# Fitting an antibody to a Lutibacter glycosyl transferase

The antibody covers a surface where a helix lies beside the exposed edge of a β-strand, with hydrophobic side chains between them and charged ones around the rim. This surface belongs to a family 2 glycosyl transferase from Lutibacter.

Target sequence: MKSGIVIVLTNKEEEINTQGIESFLNENREINICFVNNGSTDKTLNVLELLNKKFPKNLSVVNIKNNKGEDAALKVGFRYLLNKKNIIKINFSNHLNLNKMRLFSEISGKLLLNA

Starting antibody Fv: VH: QVQLVQSGAEVKKPGSSVKVSCKASGGTFRYQPISWVRQAPGQGLEWMGWIIPFVGYTNYAQKFQGRVIITADESSNTAYMELNSLKSEDTAVYYCAKLPVKFVIKNEDDDDEYEDIWGQGTMVTVSS VL: DIVLTQTPLSLPVSLGDQASISCRSSQSLLDDDGDNYLHWYLQKPGQSPKLLIYKVSNRASGVPDRFSGSGSGTDFTLKISRVEAEDLGVYFCSQENEKNIITFGAGTKLELK

Co-folded model of the target and the binder:
Amino acid sequence: MKSGIVIVLTNKEEEINTQGIESFLNENREINICFVNNGSTDKTLNVLELLNKKFPKNLSVVNIKNNKGEDAALKVGFRYLLNKKNIIKINFSNHLNLNKMRLFSEISGKLLLNA
Amino acid sequence: QVQLVQSGAEVKKPGSSVKVSCKASGGTFRYQPISWVRQAPGQGLEWMGWIIPFVGYTNYAQKFQGRVIITADESSNTAYMELNSLKSEDTAVYYCAKLPVKFVIKNEDDDDEYEDIWGQGTMVTVSS
Amino acid sequence: DIVLTQTPLSLPVSLGDQASISCRSSQSLLDDDGDNYLHWYLQKPGQSPKLLIYKVSNRASGVPDRFSGSGSGTDFTLKISRVEAEDLGVYFCSQENEKNIITFGAGTKLELK
């Protein structure tokens, strides 16, 4: 069974901890992240697409050209993950928080089974 | 407290369709699957499917695939179940319910609450 | 689809009796988390069903401790240590598989002799 995280970002180029996300994904190979770029005008999308190239299997980027509000972005992210096979647990946020992402991974039971 | 209130009883002819409503009040329901379960007179429970209201994502039991359509209207906090091509064996009480499920969409700190919420049931009678 | 077989289908009792109801699954219900997603419901006459036990052995809120559940894999049991009048009705087991498909057992009617 797989778990997913939807993260909706708008103009967050300075808040994307690229190294932290890479470390998280290397430690949590069964977690799927869907970033939804919601109408950013800075380099947010560029940063997300570079991460996607490094983790094409477990990280996806969906682009919304013009900011449609958080609900529209969440719907896009949820639909993306729900169409993937075997994703039954989804966490979501409007900001990047690696501590909460790690907690979600632990609650999903995968890290506890590997300890 | 979240409550589920269903539309009233219906009498239908074979071959027609029925659409039962299920209005939620008193809580957040957006990310939680809402199931439809039916019970023929004197019989057991039969799960038909669920919907996640916020996204409109549905999951149907194989037996009902192609005949049932489950929808939701966020603005009225109401879910709907439509059953088509009715037959006499579709005579049953139809429940909407929030059931304990594996499927979870959570905003960060949600607890696993194993509580169920059932509507009062809607009797649908199919007879000529 | 996973089939749940309940026995007995009818269980006549006197008040104060111990009661035991079986639910057998056509496939193991043990998932990757080490959990069995097997639940028990009671439907009292004229009412909607109500959750009693979730994930085999956990009592739902407000359920008296005379109700207990046990089992693993394919064989599950609901026990009532001392049957009271409010316990009469139909008991259903249910499961949810990896595709989020829910099925119910046929029910066990707990009724007075």

Every structure here, and every gain, loss or tie, is computed rather than measured. Antibody residues carry H: or L: for the heavy or light chain, and target residues have no prefix. Numbering runs sequentially along each chain. Each mutant is built from, and compared with, the working design, the best so far.

## The strand edge and its surroundings

Q: H:Lys102 grazes Met1 and Ile88, H:Phe103 rests on Leu82 and Ile88, H:Asn107 lies against Phe92, and L:Glu98 has no lasting contact. What do H:K102Q, H:F103L, H:N107H and L:E98L do together?

A: Predicted binding is about the same, so the starting design stays. H:Leu103 and H:His107 keep the old partners, H:Gln102 brushes Ile88 and Lys89, and L:Leu98 remains unengaged. H:Ile52 now leans on Leu82. The largely preserved packing may explain the tie.

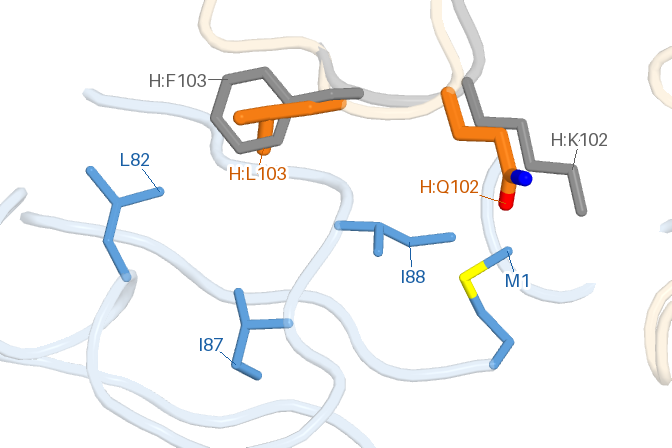
H:F103L and H:K102Q are shown with old side chains in gray, new ones in orange, and target residues Met1, Leu82, Ile87 and Ile88 in blue. Only one of the repeated predictions is pictured each time, with dashes for its possible hydrogen bonds; a bond that most other predictions lack is treated as absent in the text.

Q: L:Asp33 in CDR-L1 has no regular partner on the target. What happens with L:D33E?

A: The prediction hardly moves, and the mutation is dropped. The longer side chain reaches Met1 and Leu112 and forms a salt bridge with Lys89. Ion pairs at a rim may contribute little because water competes for them.

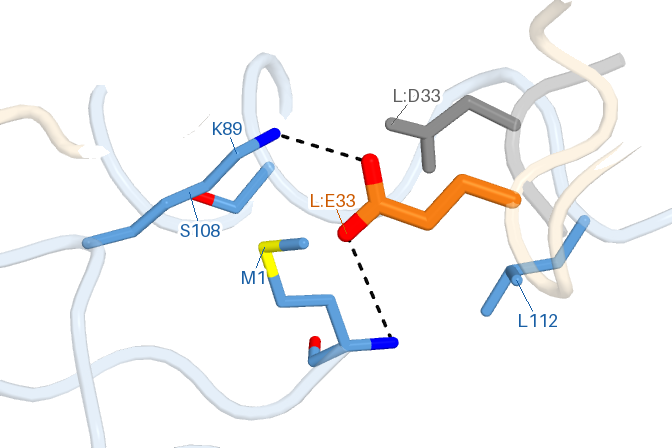
L:D33E is shown with Met1, Lys89, Ser108 and Leu112.

Q: H:Val55 in CDR-H2 contacts Lys75, Phe78 and Arg79. In CDR-H3, H:Phe103 covers Leu82 and Ile88, while H:Val104 and H:Lys106 pair with the backbone from Ile88 to Phe92. How does a mutant with H:V55Y, H:F103V, H:V104F and H:K106L fare?

A: It comes out far behind in the prediction and is discarded. It cannot be placed reliably, so its contacts are unknown. The new aromatic rings might crowd the interface, but no single mutation can be blamed.

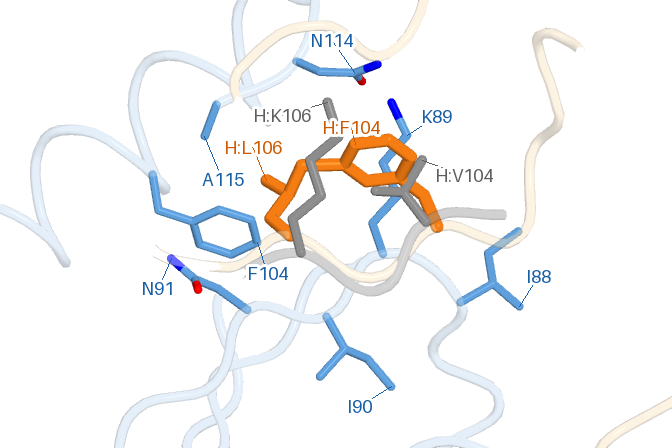
H:K106L and H:V104F are shown with target residues including Ile88, Lys89, Ile90 and Asn91.

Q: H:Glu108 in CDR-H3 makes a salt bridge with Lys100 and a backbone hydrogen bond to Asn91. What follows from H:E108D?

A: The predicted effect is neutral, and glutamate stays. Aspartate still touches Lys100 and bonds to Asn91 but loses the salt bridge, suggesting that this charge pair adds little.

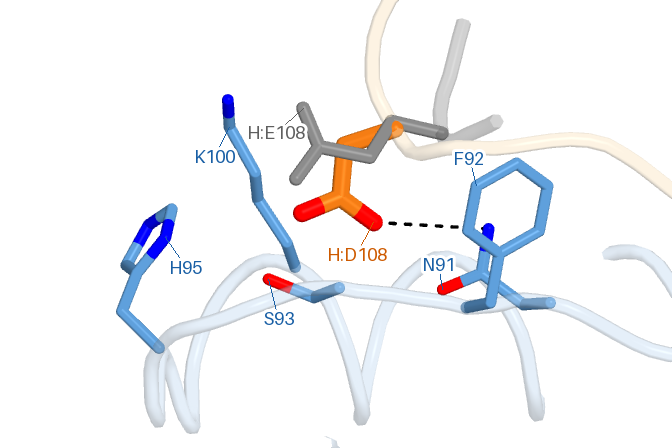
H:E108D is shown with Asn91, Phe92, Ser93, His95 and Lys100.

## From the helix end to the N-terminus

Q: H:Tyr57 in CDR-H2 sits against Leu82, near the end of the helix. What does H:Y57P do?

A: The modelled interaction gets weaker, so tyrosine is retained. Proline only skims Leu82. Lost packing is a plausible cause, as is proline's constraint on the backbone.

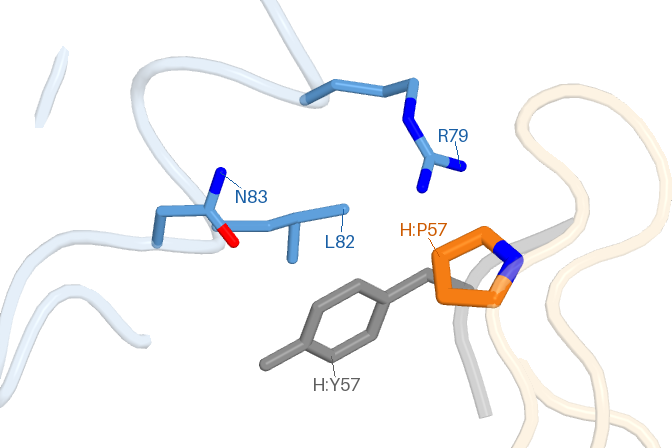
H:Y57P is shown with Arg79, Leu82 and Asn83.

Q: H:Val104 pairs backbone to backbone with Ile88 and Ile90. How does H:V104T compare?

A: It outperforms the starting design in silico and becomes the working design. Threonine, also β-branched and suited to strands, keeps the pairing. Elsewhere, H:Glu108 gains contact with Ser93 and H:Val55 loses its bond to Arg79. These shifts do not clearly explain the gain.

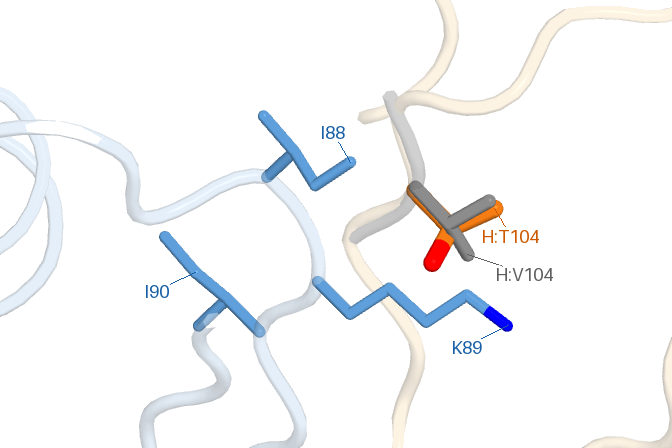
H:V104T is shown with Ile88, Lys89 and Ile90.

Q: L:Asp32 in CDR-L1 just reaches Leu111. What comes of L:D32E?

A: The two designs come out level in the prediction, and aspartate remains. Glutamate forms a salt bridge with Lys2, apparently another peripheral charge pair of little net value.

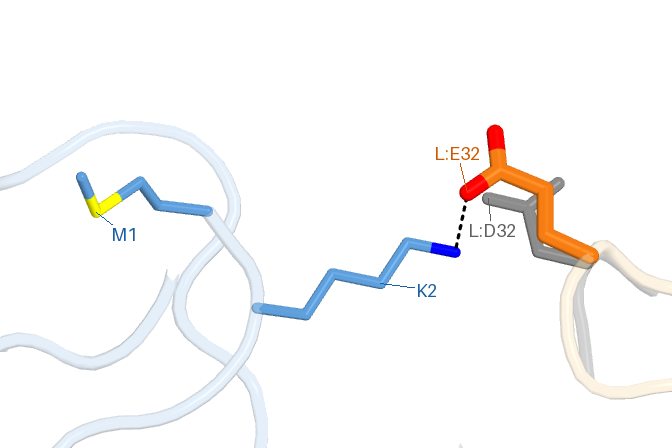
L:D32E is shown with Met1 and Lys2.

Q: H:Phe103 touches Leu82 and Ile88, H:Asn107 contacts Asn91 and Phe92, L:Asp32 brushes Leu111, and L:Asp35 has no stable partner. What about combining H:F103R, H:N107H, L:D32L and L:D35T?

A: Predicted binding is essentially unchanged, and none is kept. H:Arg103 lies on Leu82 and bonds to the backbone of Leu82 and Ile87. H:His107 keeps Phe92, but it and H:Lys106 lose bonds to Asn91. Neither light-chain residue engages. Gains and losses may cancel.

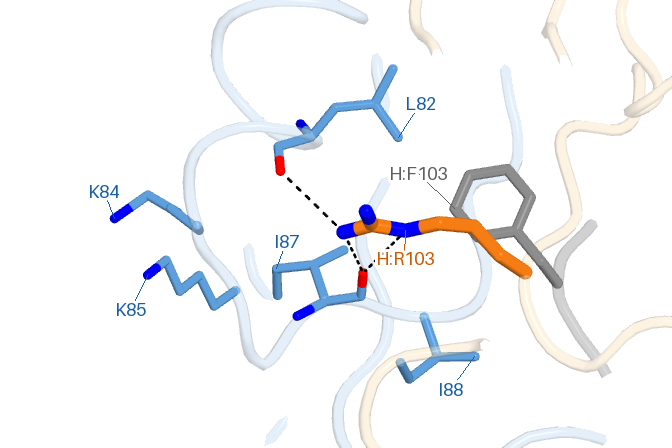
H:F103R is shown with Leu82, Lys84, Lys85, Ile87 and Ile88.

## Along the strand and beyond its ends

Q: H:Glu108 now pairs with the Phe92 backbone, hydrogen-bonds to Ser93 and His95, and leans on Ser93 and Lys100. What is the effect of H:E108M?

A: Predicted binding is stronger, and the mutation joins the working design. Methionine keeps the backbone pairing and settles among Asn91, Ser93, Lys100 and Met101. Its flexible, nonpolar side chain probably buries enough surface to outweigh the lost polar contacts, including a salt bridge from H:Asp109 to Lys100.

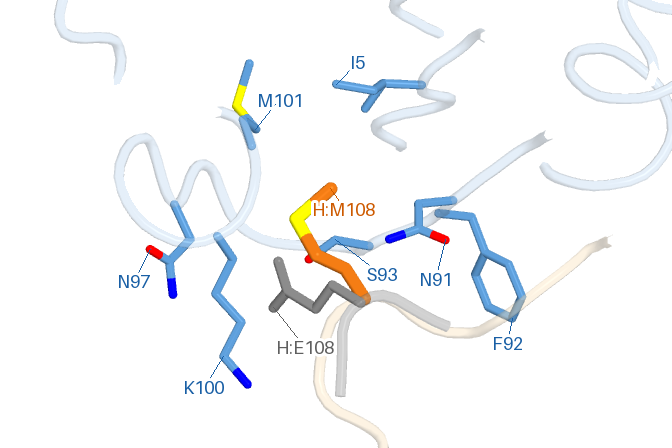
H:E108M is shown with Ile5, Asn91, Phe92, Ser93, Asn97, Lys100 and Met101.

Q: H:Tyr57 rests on Leu82, H:Phe103 spans Leu82 and Ile88, H:Asp109 grazes Ser93 and Lys100, and L:Asp32 is now unengaged. How do H:Y57K, H:F103L, H:D109G and L:D32E perform together?

A: The mutant comes out ahead in the prediction, and all four are carried forward. H:Lys57 keeps Leu82 and adds a hydrogen bond to Asn83, as suits a long carbon chain with a polar tip. H:Leu103 sits on Ile88, H:Gly109 skims Asn91, and L:Glu32 touches Met1 and bonds to its backbone. H:Met108 now reaches Ile5, and H:Val55 regains its bond to Arg79. Any of these could contribute, so the credit stays with the combination.

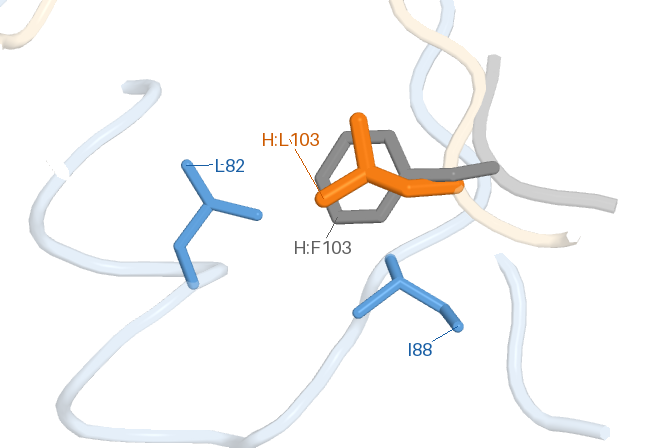
H:F103L is shown with Leu82 and Ile88.

Q: H:Lys106 pairs with the backbone of Ile90 and Phe92 and lies along Asn91. What does H:K106Y bring?

A: The predicted effect is negative, so lysine stays. The pairing survives, but a backbone hydrogen bond replaces the packing against Asn91, and H:Met108 loses Ile5. The bulky ring may shift how the loop sits.

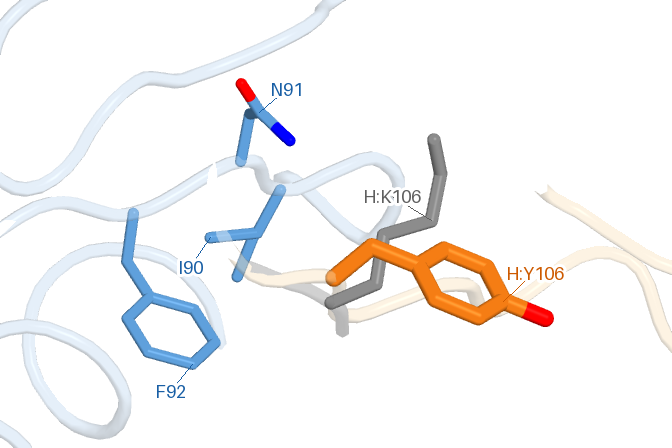
H:K106Y is shown with Ile90, Asn91 and Phe92.

Q: H:Ile52 brushes Leu82, H:Thr104 pairs with Ile88 and Ile90, H:Met108 nestles among Ile5, Asn91, Lys100 and Met101, and L:Asp33 bonds to Met1. What results from H:I52D, H:T104S, H:M108T and L:D33M?

A: The mutant underperforms by a wide margin in silico and is set aside. H:Ser104 keeps the pairing, but H:Asp52 has no steady contact, H:Thr108 merely grazes Asn91, and L:Met33 only skims Met1 and Leu111. Losing the H:Met108 contacts is a likely contributor, though it is not tested alone.

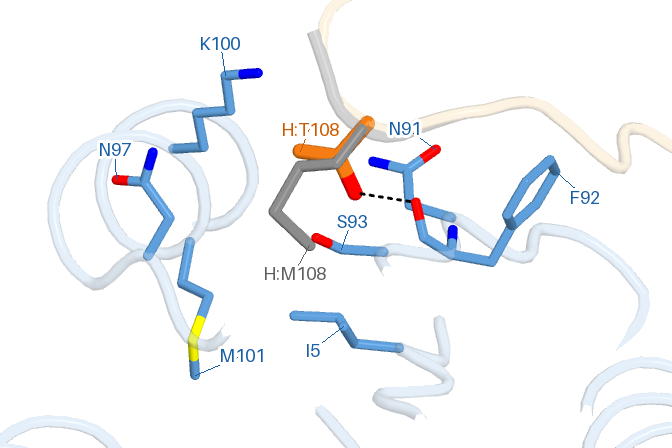
H:M108T is shown with target residues including Ile5, Asn91, Phe92, Lys100 and Met101.

Q: H:Thr104 meets Ile88 and Ile90 through its backbone. What happens when H:T104V restores the original residue?

A: The modelled interaction holds about steady, and threonine remains. The pairing persists, while L:Glu32 loses its packing against Met1. Threonine's earlier advantage may therefore depend on the surrounding sequence.

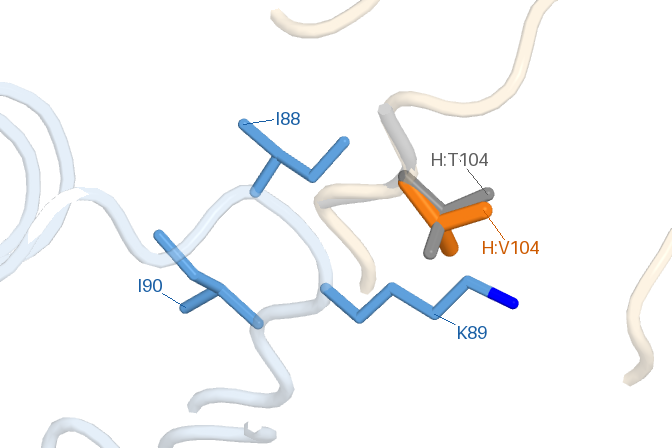
H:T104V is shown with Ile88, Lys89 and Ile90.

Q: H:Lys57 contacts Leu82 and Asn83, H:Lys106 pairs with Ile90 and Phe92, H:Met108 fills the space by Ile5 and Met101, and L:Glu32 bonds to Met1. Where do H:K57E, H:K106P, H:M108D and L:E32D lead?

A: Predicted binding is much weaker, and the working design stands. No dependable structure emerges, so any explanation rests on chemistry. Proline lacks the amide hydrogen used in strand pairing, and aspartate would put charge where methionine meets nonpolar groups. Their separate effects are unknown.

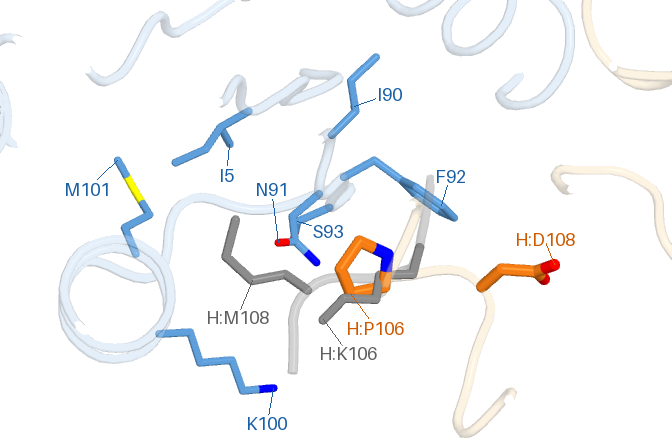
H:M108D and H:K106P, laid onto the working design's pose, are shown with target residues including Ile5, Ile90, Phe92, Lys100 and Met101.

## The whole interface

The best design carries H:Y57K, H:F103L, H:V104T, H:E108M, H:D109G and L:D32E, and it comes out far ahead of the start in the prediction.

Final sequence: VH: QVQLVQSGAEVKKPGSSVKVSCKASGGTFRYQPISWVRQAPGQGLEWMGWIIPFVGKTNYAQKFQGRVIITADESSNTAYMELNSLKSEDTAVYYCAKLPVKLTIKNMGDDDEYEDIWGQGTMVTVSS VL: DIVLTQTPLSLPVSLGDQASISCRSSQSLLDEDGDNYLHWYLQKPGQSPKLLIYKVSNRASGVPDRFSGSGSGTDFTLKISRVEAEDLGVYFCSQENEKNIITFGAGTKLELK

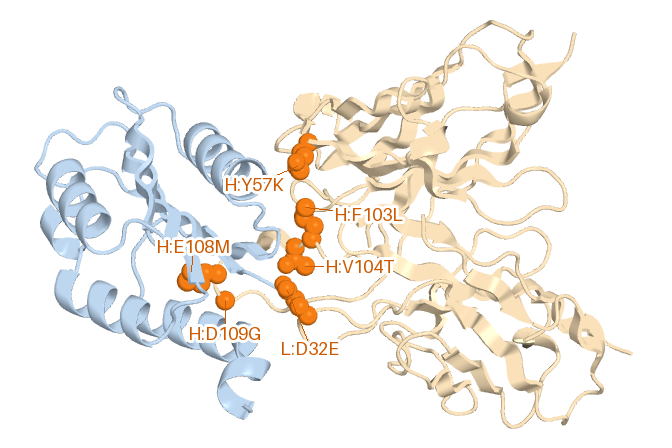
The final complex is shown with the target in pale blue, the antibody in pale orange, and side chains that differ from the start as orange spheres.

The predictions favor a CDR-H3 that pairs with the backbone of Ile88, Ile90 and Phe92 through H:Thr104, H:Lys106 and H:Met108. Threonine or valine serves at H:104 in the final design, lysine is preferred to tyrosine at H:106, and a long nonpolar side chain suits H:108. H:103 appears more tolerant.

On the helix side, H:Tyr31, H:Phe54, H:Val55 and H:Ile105 surround Phe78 with hydrophobic groups, while H:Arg30 and H:Glu74 form salt bridges with Asp71 and Lys75. None of these is tested alone. At H:57, the predictions favor a side chain long enough to cover Leu82.

They disfavor proline at H:57, as well as combinations that shorten H:Met108, put proline in the paired strand, or add bulk at H:55 and H:104. Extra salt bridges at the rim bring no predicted gain by themselves.